# Tuning a nanobody against a Pseudomonas phospholipase/carboxylesterase/thioesterase domain protein

Target sequence: MTQNIAFSELQHEPQSGLYYRRATNSEVPRARLLLLHGVGGNESNLAGLARFLPPALDLILLRAPLQIAPQGFAWFQVNFTSTGPVIQADQAEASRNRLLSFIQSQPQMPTVIAGFSQGGILSSSVALSAPNCVAGFGLLSGRILPELEPHIAPREALRSLSARYRQG

Starting nanobody: QVKLEESGGGLVQAGGSLRLSCAASGSTSSIDYMGWFRQAPGKEREFVADILLRDGSTYYADSVKGRFTIYRDNYKNTVYLQMNSLKPEDTAVYYCNAMILRTVRLYWGQGTQVTVSS

The two are predicted to dock like this:
């Protein structure tokens, strides 16, 4: 009952291949929140938010799949080209699919995905491409990528998600 | 934007009662949780209670269970904190808090002082 939230040891989810830590709750969760760190971060970077969140959330801190330093990970890398920065689109797509697999591996409940920097970009990518898999997304820092546009679901499927997005 | 306005704080003797109110205005239809945190001098802000507006489920910090009750007014986007059997250690600034879960947006009021004298 302190202001600090306890998290599990690092765990591996075999369907997605992702590593994560889960907040310990004394209450039955009503919804799930997935938090995605930015480039060069790790699953612990956003742990400090837990003390300000409703205690009945199933809070999960995900580690990105691409190791770029001993304790630093990325969802995708960016290359500079003669026409400006370009993301590694195959890496971003692979990370999006891993996140969808992770969501599908968990017991069903309303799920929101949110992130910082490239984690925010990827959160929006998941939600806009698979609106039936999440109840919403949070952009702590990030933009909707132009590369996502071919994967945006039809307007009918996005109706409830777009209402929630506009409130943010 | 959501705007939160607290009221109802004050000075009360130990064993007494107060009721805090928090009125939400602005883009309130998407709020999922409303609740209360408190901050005593020299301490970090701590959770007190919240309510999931959709179904009325409530959650309390152990330190206030059985003494405090959170409830909502479905017509006014207002939540209340009934504080009974107040103790000097309940002395703090009480902050209303609201969360829009789907976008991970947190809103805070400016706080109302509760002082419990012995």
């Amino acid at each position: 009952m302190t202001q600090n939230i306890a998290f599990s040891e690092l765990q591996h989810e075999p369907q997605s291949g992702l590593y994560y830590r889960r907040a310990t709750n004394s209450e039955v969760p009503r919804a799930r929140l997935l938090l995605l760190h930015g480039v060069g971060g790790n699953e612990s970077n956003l742990a400090g938010l837990a003390r300000f969140l409703p205690p009945a959330l199933d809070l999960i801190l995900l580690r990105a799949p691409l190791q770029i330093a001993p304790q630093g990970f990325a969802w995708f890398q960016v290359n500079f080209t003669s026409t400006g920065p370009v993301i590694q689109a195959d890496q971003a797509e692979a990370s999006r699919n891993r996140l969808l697999s992770f969501i599908q591996s968990q017991p069903q409940m309303p799920t929101v995905i949110a992130g910082f920097s490239q984690g925010g970009i990827l959160s929006s990518s998941v939600a806009l491409s698979a609106p039936n898999c999440v109840a919403g997304f949070g952009l702590l820092s990030g933009r909707i990528l132009p590369e996502l546009e071919p994967h945006i679901a039809p307007r009918e499927a996005l109706r409830s998600l777009s209402a929630r997005y506009r409130q943010g | 934007q959501v705007k939160l306005e607290e009221s109802g704080g004050g000075l009360v003797q130990a064993g007494g009662s107060l009721r805090l109110s928090c009125a939400a205005s602005g883009s309130t239809s998407s709020i999922d949780y409303m609740g209360w945190f408190r901050q005593a001098p020299g301490k970090e802000r701590e959770f007190v209670a919240d309510i999931l507006l959709r179904d009325g489920s409530t959650y309390y910090a152990d330190s206030v269970k059985g003494r405090f009750t959170i409830y909502r007014d479905n017509y006014k986007n207002t939540v209340y904190l009934q504080m009974n059997s107040l103790k000097p250690e309940d002395t703090a600034v009480y902050y209303c808090n609201a969360m829009i879960l789907r976008t991970v947006r947190l809103y805070w009021g400016q706080g109302t002082q509760v002082t419990v004298s012995s």

The site is largely nonpolar. It runs from the target's helical Phe52 through a loop carrying Leu53, Pro54 and Pro55 to strand residues such as Leu33, Leu57 and Val112, with charged Glu27, Arg30 and Arg51 alongside. The nanobody, numbered sequentially rather than by an antibody scheme, starts out using all three CDRs and part of its framework. All structures and effects described here come from computer predictions, not measurements.

## Trial 1: Positions 33, 52 and 102

Changing tyrosine 33 to asparagine, leucine 52 to lysine and arginine 102 to lysine is predicted to impair binding severely. In the starting design, Tyr33 (CDR1) rests on target Pro54 and Leu57, Leu52 (CDR2) lies against target Arg30, and Arg102 (CDR3) makes a backbone-to-backbone hydrogen bond with target Phe137. The variant has no reliable pose. Losing the ring and putting a positive charge beside the target's arginine are both plausible causes.

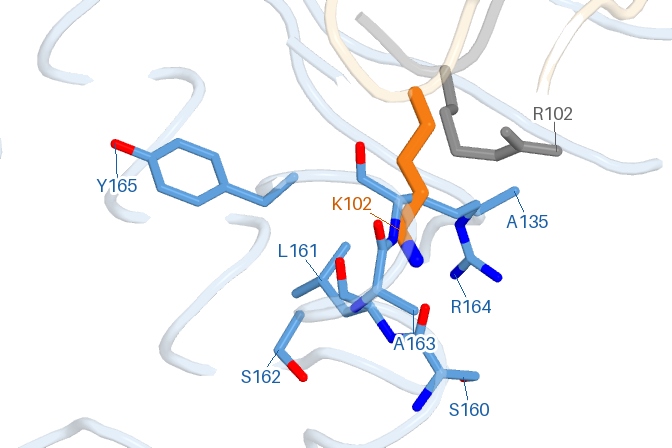
Arginine 102 to lysine, overlaid on the earlier pose near target Ala135 and Arg164, with the old side chain gray, the new one orange and target residues blue. Here and below, any dashes link polar atoms that lie close in one sampled model; the discussion ignores those that don't recur across predictions.

## Trial 2: Positions 33, 102 and 105

Tyrosine 33 to isoleucine, arginine 102 to glutamine and arginine 105 to leucine are together strongly disfavored by the calculation. No convincing complex emerges. Nanobody Arg105 has no stable contact to lose, and Arg102 bonds through its backbone, so suspicion falls on removing the Tyr33 ring from target Pro54 and Leu57, though that change is not isolated.

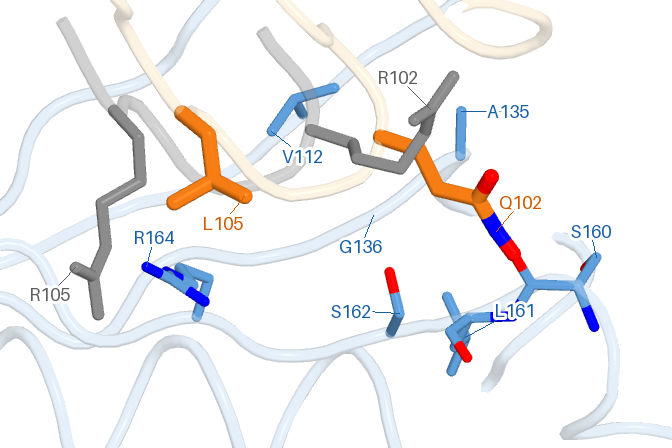
Arginine 102 to glutamine and arginine 105 to leucine, with target Val112, Ala135 and Arg164.

## Trial 3: Position 99

Methionine 99 to phenylalanine is predicted to improve binding. This CDR3 residue keeps its contacts with target Leu53 and Pro54 and now reaches Leu57 too. The pose adjusts, bringing nanobody Leu106 against target Phe52. A broad, rigid ring probably covers this nonpolar patch better than flexible methionine. The variant becomes the current lead.

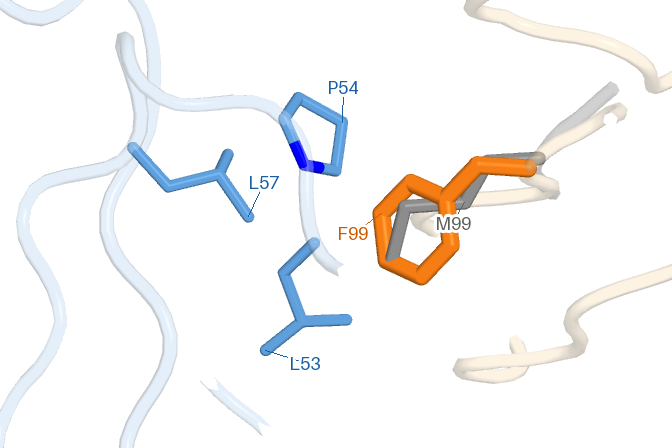
Methionine 99 to phenylalanine, with target Leu53, Pro54 and Leu57.

## Trial 4: Position 99

With phenylalanine 99 to tyrosine, predicted affinity is far lower. The only addition is a hydroxyl, yet the nanobody no longer docks reliably. Phe99 sits among target Leu53, Pro54 and Leu57, whose side chains offer no hydrogen-bond partner, so the hydroxyl may be stranded or simply not fit. Phe99 stays.

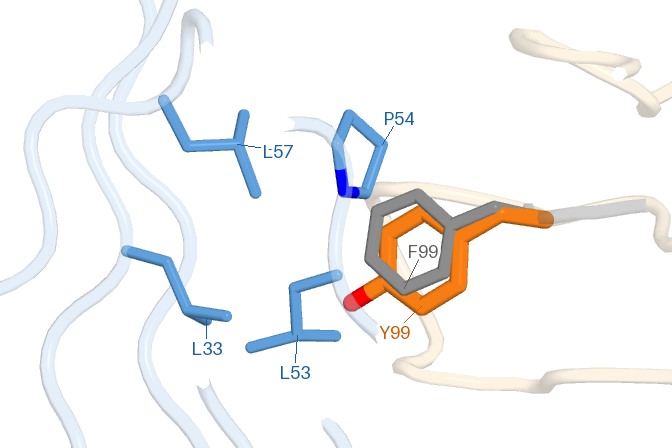
Phenylalanine 99 to tyrosine, overlaid on the earlier pose beside target Leu33, Leu53, Pro54 and Leu57.

## Trial 5: Positions 99, 101 and 102

The combination of phenylalanine 99 to glutamate, leucine 101 to glycine and arginine 102 to tyrosine badly underperforms in silico. Glutamate would bring a charge into the target's Leu53, Pro54 and Leu57 patch, while glycine removes the side chain touching target Val112. Either could explain the lack of a dependable pose.

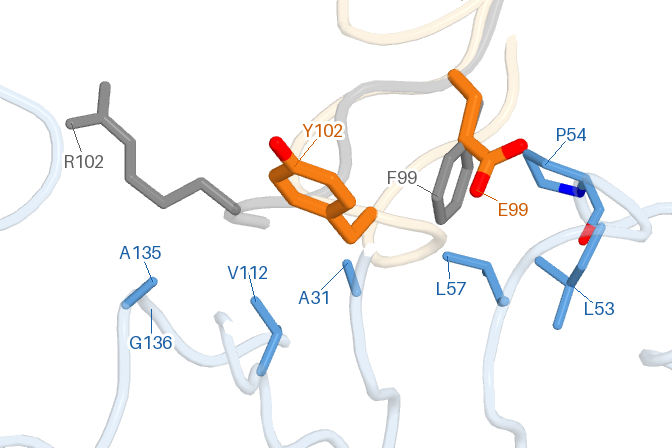
Arginine 102 to tyrosine and phenylalanine 99 to glutamate, overlaid on the earlier pose with target Leu53, Pro54, Leu57 and Ala135.

## Trial 6: Positions 30, 33 and 105

Serine 30 to arginine, tyrosine 33 to tryptophan and arginine 105 to serine are predicted to strengthen binding greatly. Where the current lead's Tyr33 touches only target Pro54, Trp33 spans target Arg30, Pro54, Ala56 and Leu57. As the pose moves, nanobody Val104 gains target Val112, and nanobody Tyr59 loses a hydrogen bond to target Ser26.

Nanobody positions 30 and 105 make no lasting contact before or after. The larger indole ring is therefore the likeliest contributor, although no variant separates the changes. All three carry forward in the new lead.

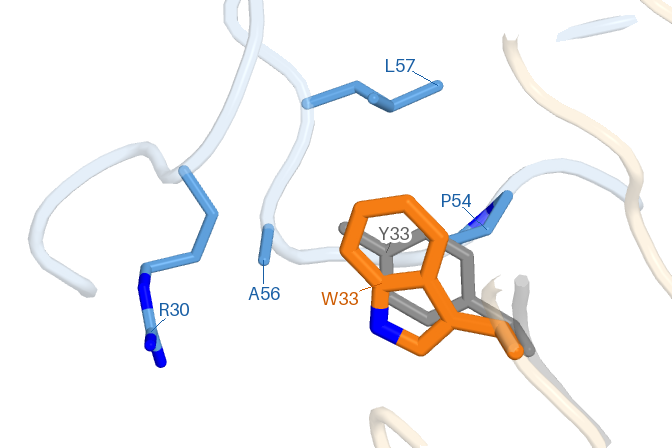
Tyrosine 33 to tryptophan, with target Arg30, Pro54, Ala56 and Leu57.

## Trial 7: Positions 52, 57 and 101

Predicted affinity drops steeply with leucine 52 to glycine, serine 57 to leucine and leucine 101 to serine. In the current lead, Leu52 leans on target Arg30, Ser57 hydrogen-bonds to it, and Leu101 contacts target Ala31 and Val112. The changes remove nonpolar bulk and a hydroxyl at once, which may be why no credible pose remains.

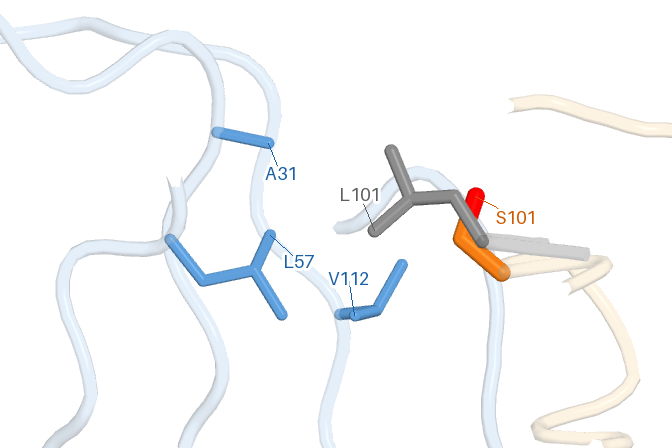
Leucine 101 to serine, overlaid on the earlier pose with target Ala31, Leu57 and Val112.

## Trial 8: Positions 50, 55 and 57

The calculation disfavors aspartate 50 to alanine, aspartate 55 to glutamate and serine 57 to threonine, all in CDR2. In the shifted pose, Ala50 settles against target Pro55, which the aspartate only grazes, and Glu55 preserves the salt bridge with target Arg30. Thr57, however, loses serine's hydrogen bond to that arginine. This is the most visible cost, though not a proven cause.

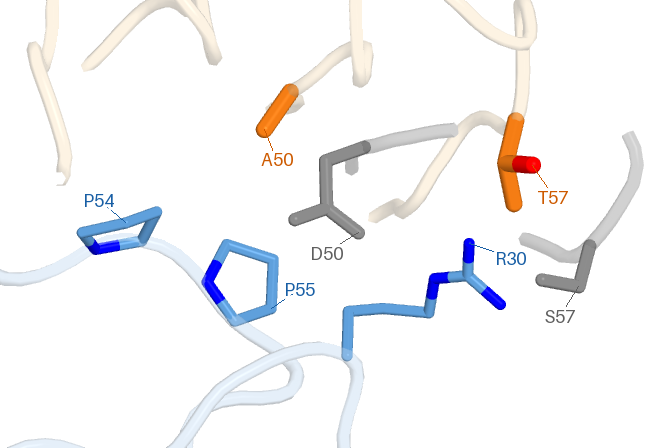
Aspartate 50 to alanine and serine 57 to threonine, with target Arg30, Pro54 and Pro55.

## Trial 9: Position 99

Phenylalanine 99 to leucine is predicted to weaken binding. Leu99 holds target Leu53 and Pro54 but falls short of Leu57. Nanobody Leu101 picks up that leucine while losing target Ala31, and nanobody Val104 leaves target Val112. Being nonpolar seems insufficient at position 99: methionine and leucine both lack phenylalanine's reach.

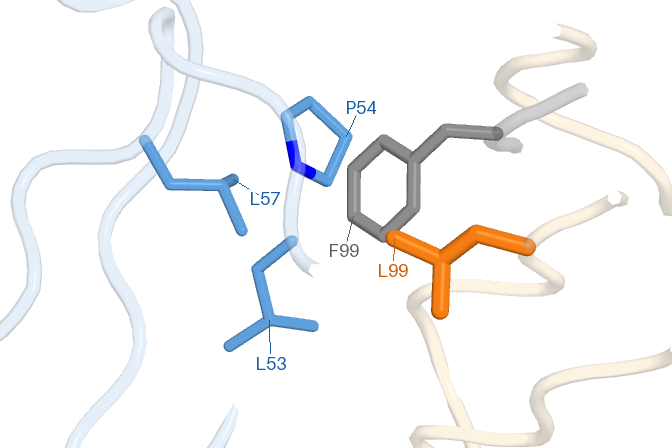
Phenylalanine 99 to leucine, with target Leu53, Pro54 and Leu57.

## Trial 10: Positions 54, 57 and 102

A variant with arginine 54 to lysine, serine 57 to arginine and arginine 102 to serine underperforms the current lead in silico. Lys54 no longer sits near target Arg30, but Arg57 now presses its positive charge against that residue in place of a hydrogen bond, which is probably unfavorable. Ser102 retains the backbone bond with target Phe137, so that bond does not require arginine. The pose also shifts, taking nanobody Leu101 off target Ala31 and Val104 off target Val112 and Gly138.

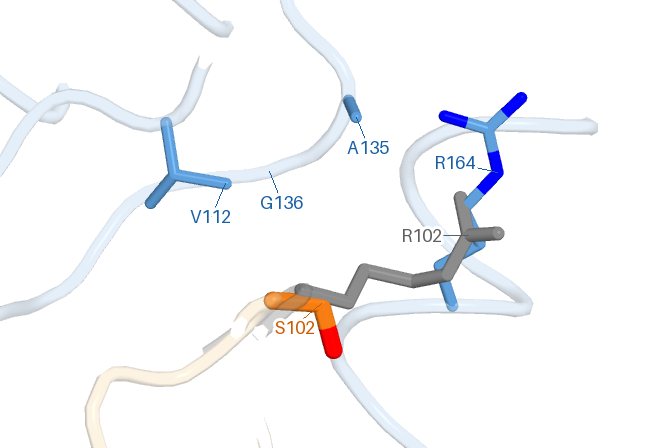
Arginine 102 to serine, with target Val112, Ala135, Gly136 and Arg164.

## Trial 11: Position 55

Aspartate 55 to histidine leaves predicted affinity essentially unchanged. The salt bridge with target Arg30 gives way to a hydrogen bond and packing against the same residue, and nanobody Arg54 moves away from that like charge. These effects may cancel, and a negative charge appears optional here. The current lead keeps Asp55.

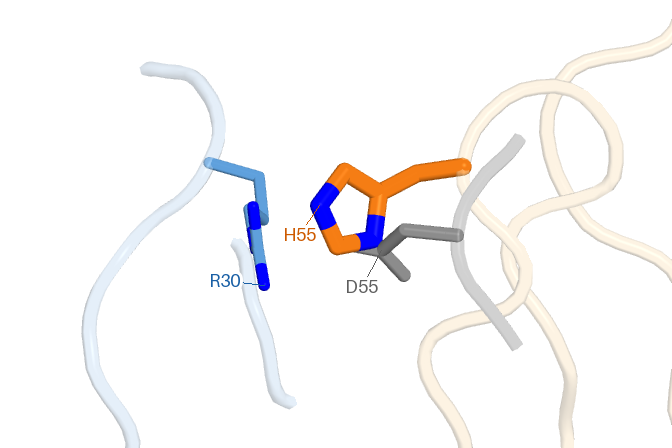
Aspartate 55 to histidine, with target Arg30.

## Trial 12: Positions 33, 52 and 106

Tryptophan 33 to histidine, leucine 52 to phenylalanine and leucine 106 to glycine are predicted to weaken binding sharply. The complex cannot be modelled with confidence. Histidine offers less surface than tryptophan for the target's Pro54 to Leu57 stretch, phenylalanine may crowd target Arg30, and glycine gives up the contact with target Phe52. Their separate costs are unknown.

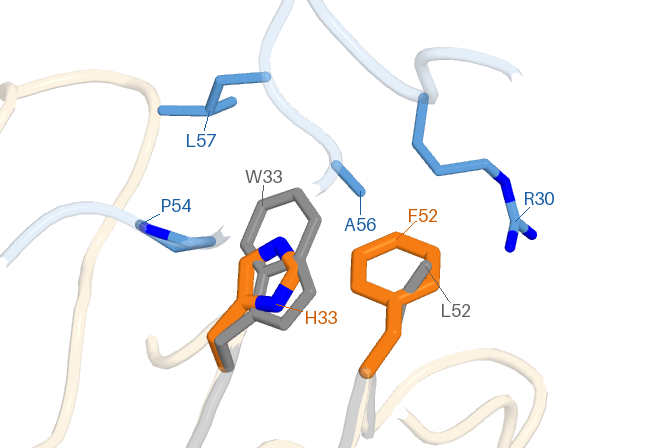
Tryptophan 33 to histidine and leucine 52 to phenylalanine, overlaid on the earlier pose with target Arg30, Pro54, Ala56 and Leu57.

## Trial 13: Positions 50, 99 and 101

Taken together, aspartate 50 to isoleucine, phenylalanine 99 to leucine and leucine 101 to valine give a much lower predicted affinity. Leu99 alone costs less and still docks, whereas this variant has no trustworthy pose. The additional damage presumably comes from the shorter Val101 facing target Ala31 and Val112, the branched Ile50 beside target Pro54 and Pro55, or both.

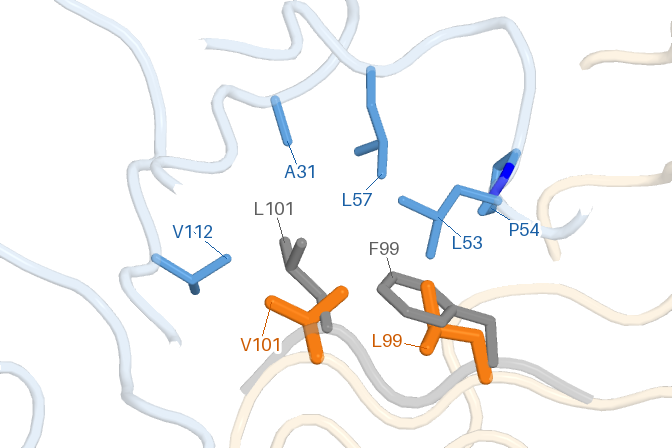
Phenylalanine 99 to leucine and leucine 101 to valine, overlaid on the earlier pose with target Ala31, Leu53, Pro54, Leu57 and Val112.

## Trial 14: Position 54

Arginine 54 to glutamine performs about as well as the current lead in silico. It removes a positive charge near target Arg30, but Gln54 finds no steady partner in the adjusted pose. The repulsion is probably weak, and Arg54 is retained.

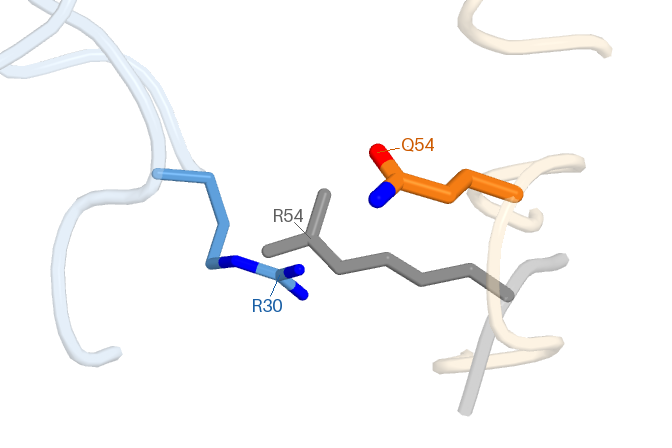
Arginine 54 to glutamine, with target Arg30.

## Trial 15: Positions 50, 54 and 59

Aspartate 50 to arginine, arginine 54 to serine and tyrosine 59 to arginine are heavily disfavored by the calculation. Both new arginines form salt bridges with target Glu27 and touch Pro55, Arg59 hydrogen-bonds to target Ser26, and Ser54 makes no steady contact. Meanwhile the pose moves, separating nanobody Trp33 from target Arg30 and Val104 from target Val112. The new charge pairs apparently fail to repay the disturbed packing.

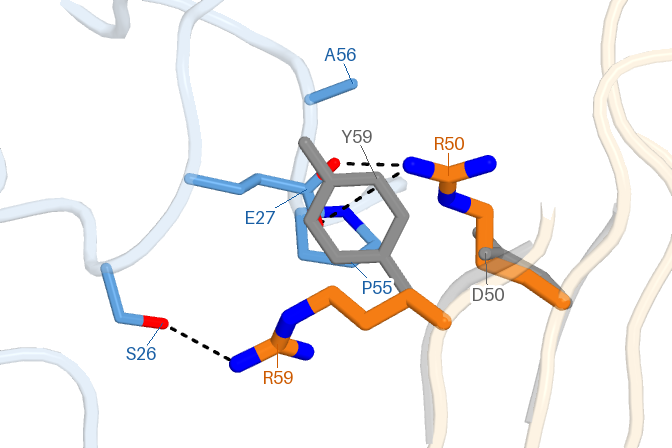
Tyrosine 59 to arginine and aspartate 50 to arginine, with the old binder overlaid on the new pose near target Ser26, Glu27, Pro55 and Ala56.

## Trial 16: Positions 99, 102 and 104

A large loss of binding is predicted for phenylalanine 99 to isoleucine, arginine 102 to isoleucine and valine 104 to asparagine. Nanobody Val104 normally nestles among target Leu33, Val112, Ala114 and Gly138, a poor setting for a polar amide. The Phe99 ring disappears too, and either change could account for the failure to dock reliably.

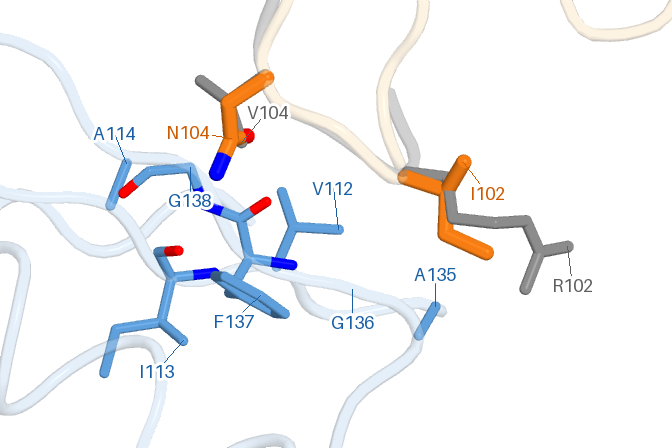
Valine 104 to asparagine and arginine 102 to isoleucine, overlaid on the earlier pose with target Val112, Ala114, Phe137 and Gly138.

## Trial 17: Position 101

Leucine 101 to isoleucine is predicted to impair binding. Ile101 keeps target Val112 but trades Ala31 for Leu57 as the pose changes. The two side chains are equal in size and similarly nonpolar, so shape is the likely issue: branching next to the backbone may suit this spot less well.

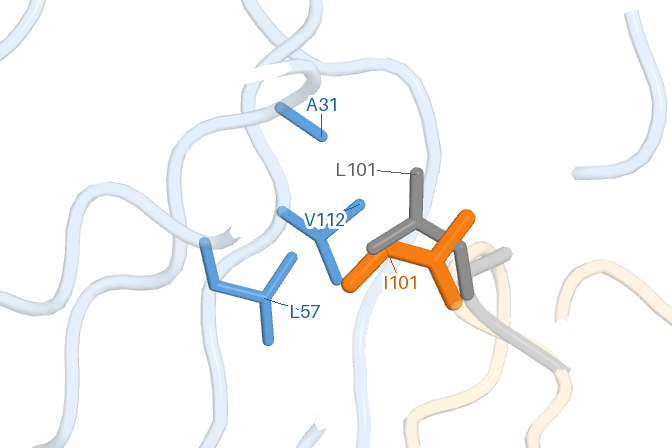
Leucine 101 to isoleucine, with the old binder overlaid on the new pose beside target Ala31, Leu57 and Val112.

## Trial 18: Position 59

Tyrosine 59 to serine makes no appreciable difference to predicted binding. Tyrosine lies against target Glu27 and Pro55, while serine keeps the Pro55 contact and hydrogen-bonds to Glu27. The pose shift also moves nanobody Arg54 away from target Arg30. The ring seems dispensable, but the current lead stays as it is.

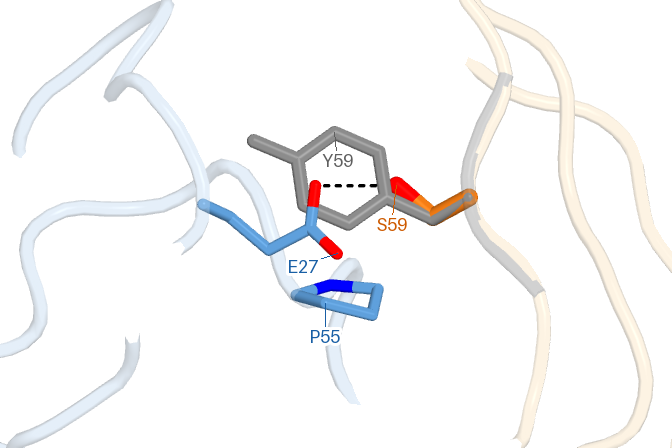
Tyrosine 59 to serine, with the old binder overlaid on the new pose beside target Glu27 and Pro55.

## What this target wants from a binder

The best design comes from trial 6 and differs from the start by Arg30, Trp33, Phe99 and Ser105. Its interface is confidently modelled, and its predicted affinity is far higher than the starting nanobody's.

Final nanobody: QVKLEESGGGLVQAGGSLRLSCAASGSTSRIDWMGWFRQAPGKEREFVADILLRDGSTYYADSVKGRFTIYRDNYKNTVYLQMNSLKPEDTAVYYCNAFILRTVSLYWGQGTQVTVSS

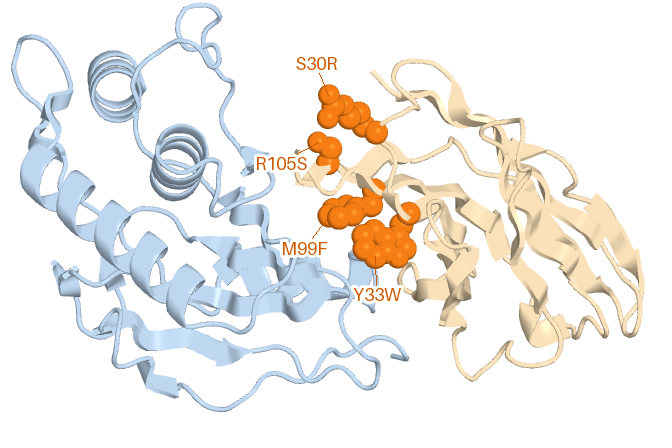
The final complex, with the target pale blue, the binder pale orange and the side chains that differ from the start as orange spheres.

The predictions favor closely fitted nonpolar contacts around target Pro54 and Leu57. The best evidence is for phenylalanine at nanobody position 99 and leucine at 101. Tryptophan at 33 also appears valuable, though it arrives with other changes. Nanobody Val104 and the backbone of residue 102 hold the target's strands. Nanobody Phe37, Leu106 and Trp108 surround target Phe52, and framework Glu44 pairs with target Arg51, although none of these is tested alone.

Around target Arg30, the predictions support keeping nanobody Leu52 and Ser57, on evidence from combined changes. Nanobody positions 54, 55 and 59 each tolerate a polar replacement without predicted gain. The calculations argue against a hydroxyl or a smaller side chain at 99, branching near the backbone at 101, and new salt bridges that come at the expense of the nonpolar packing.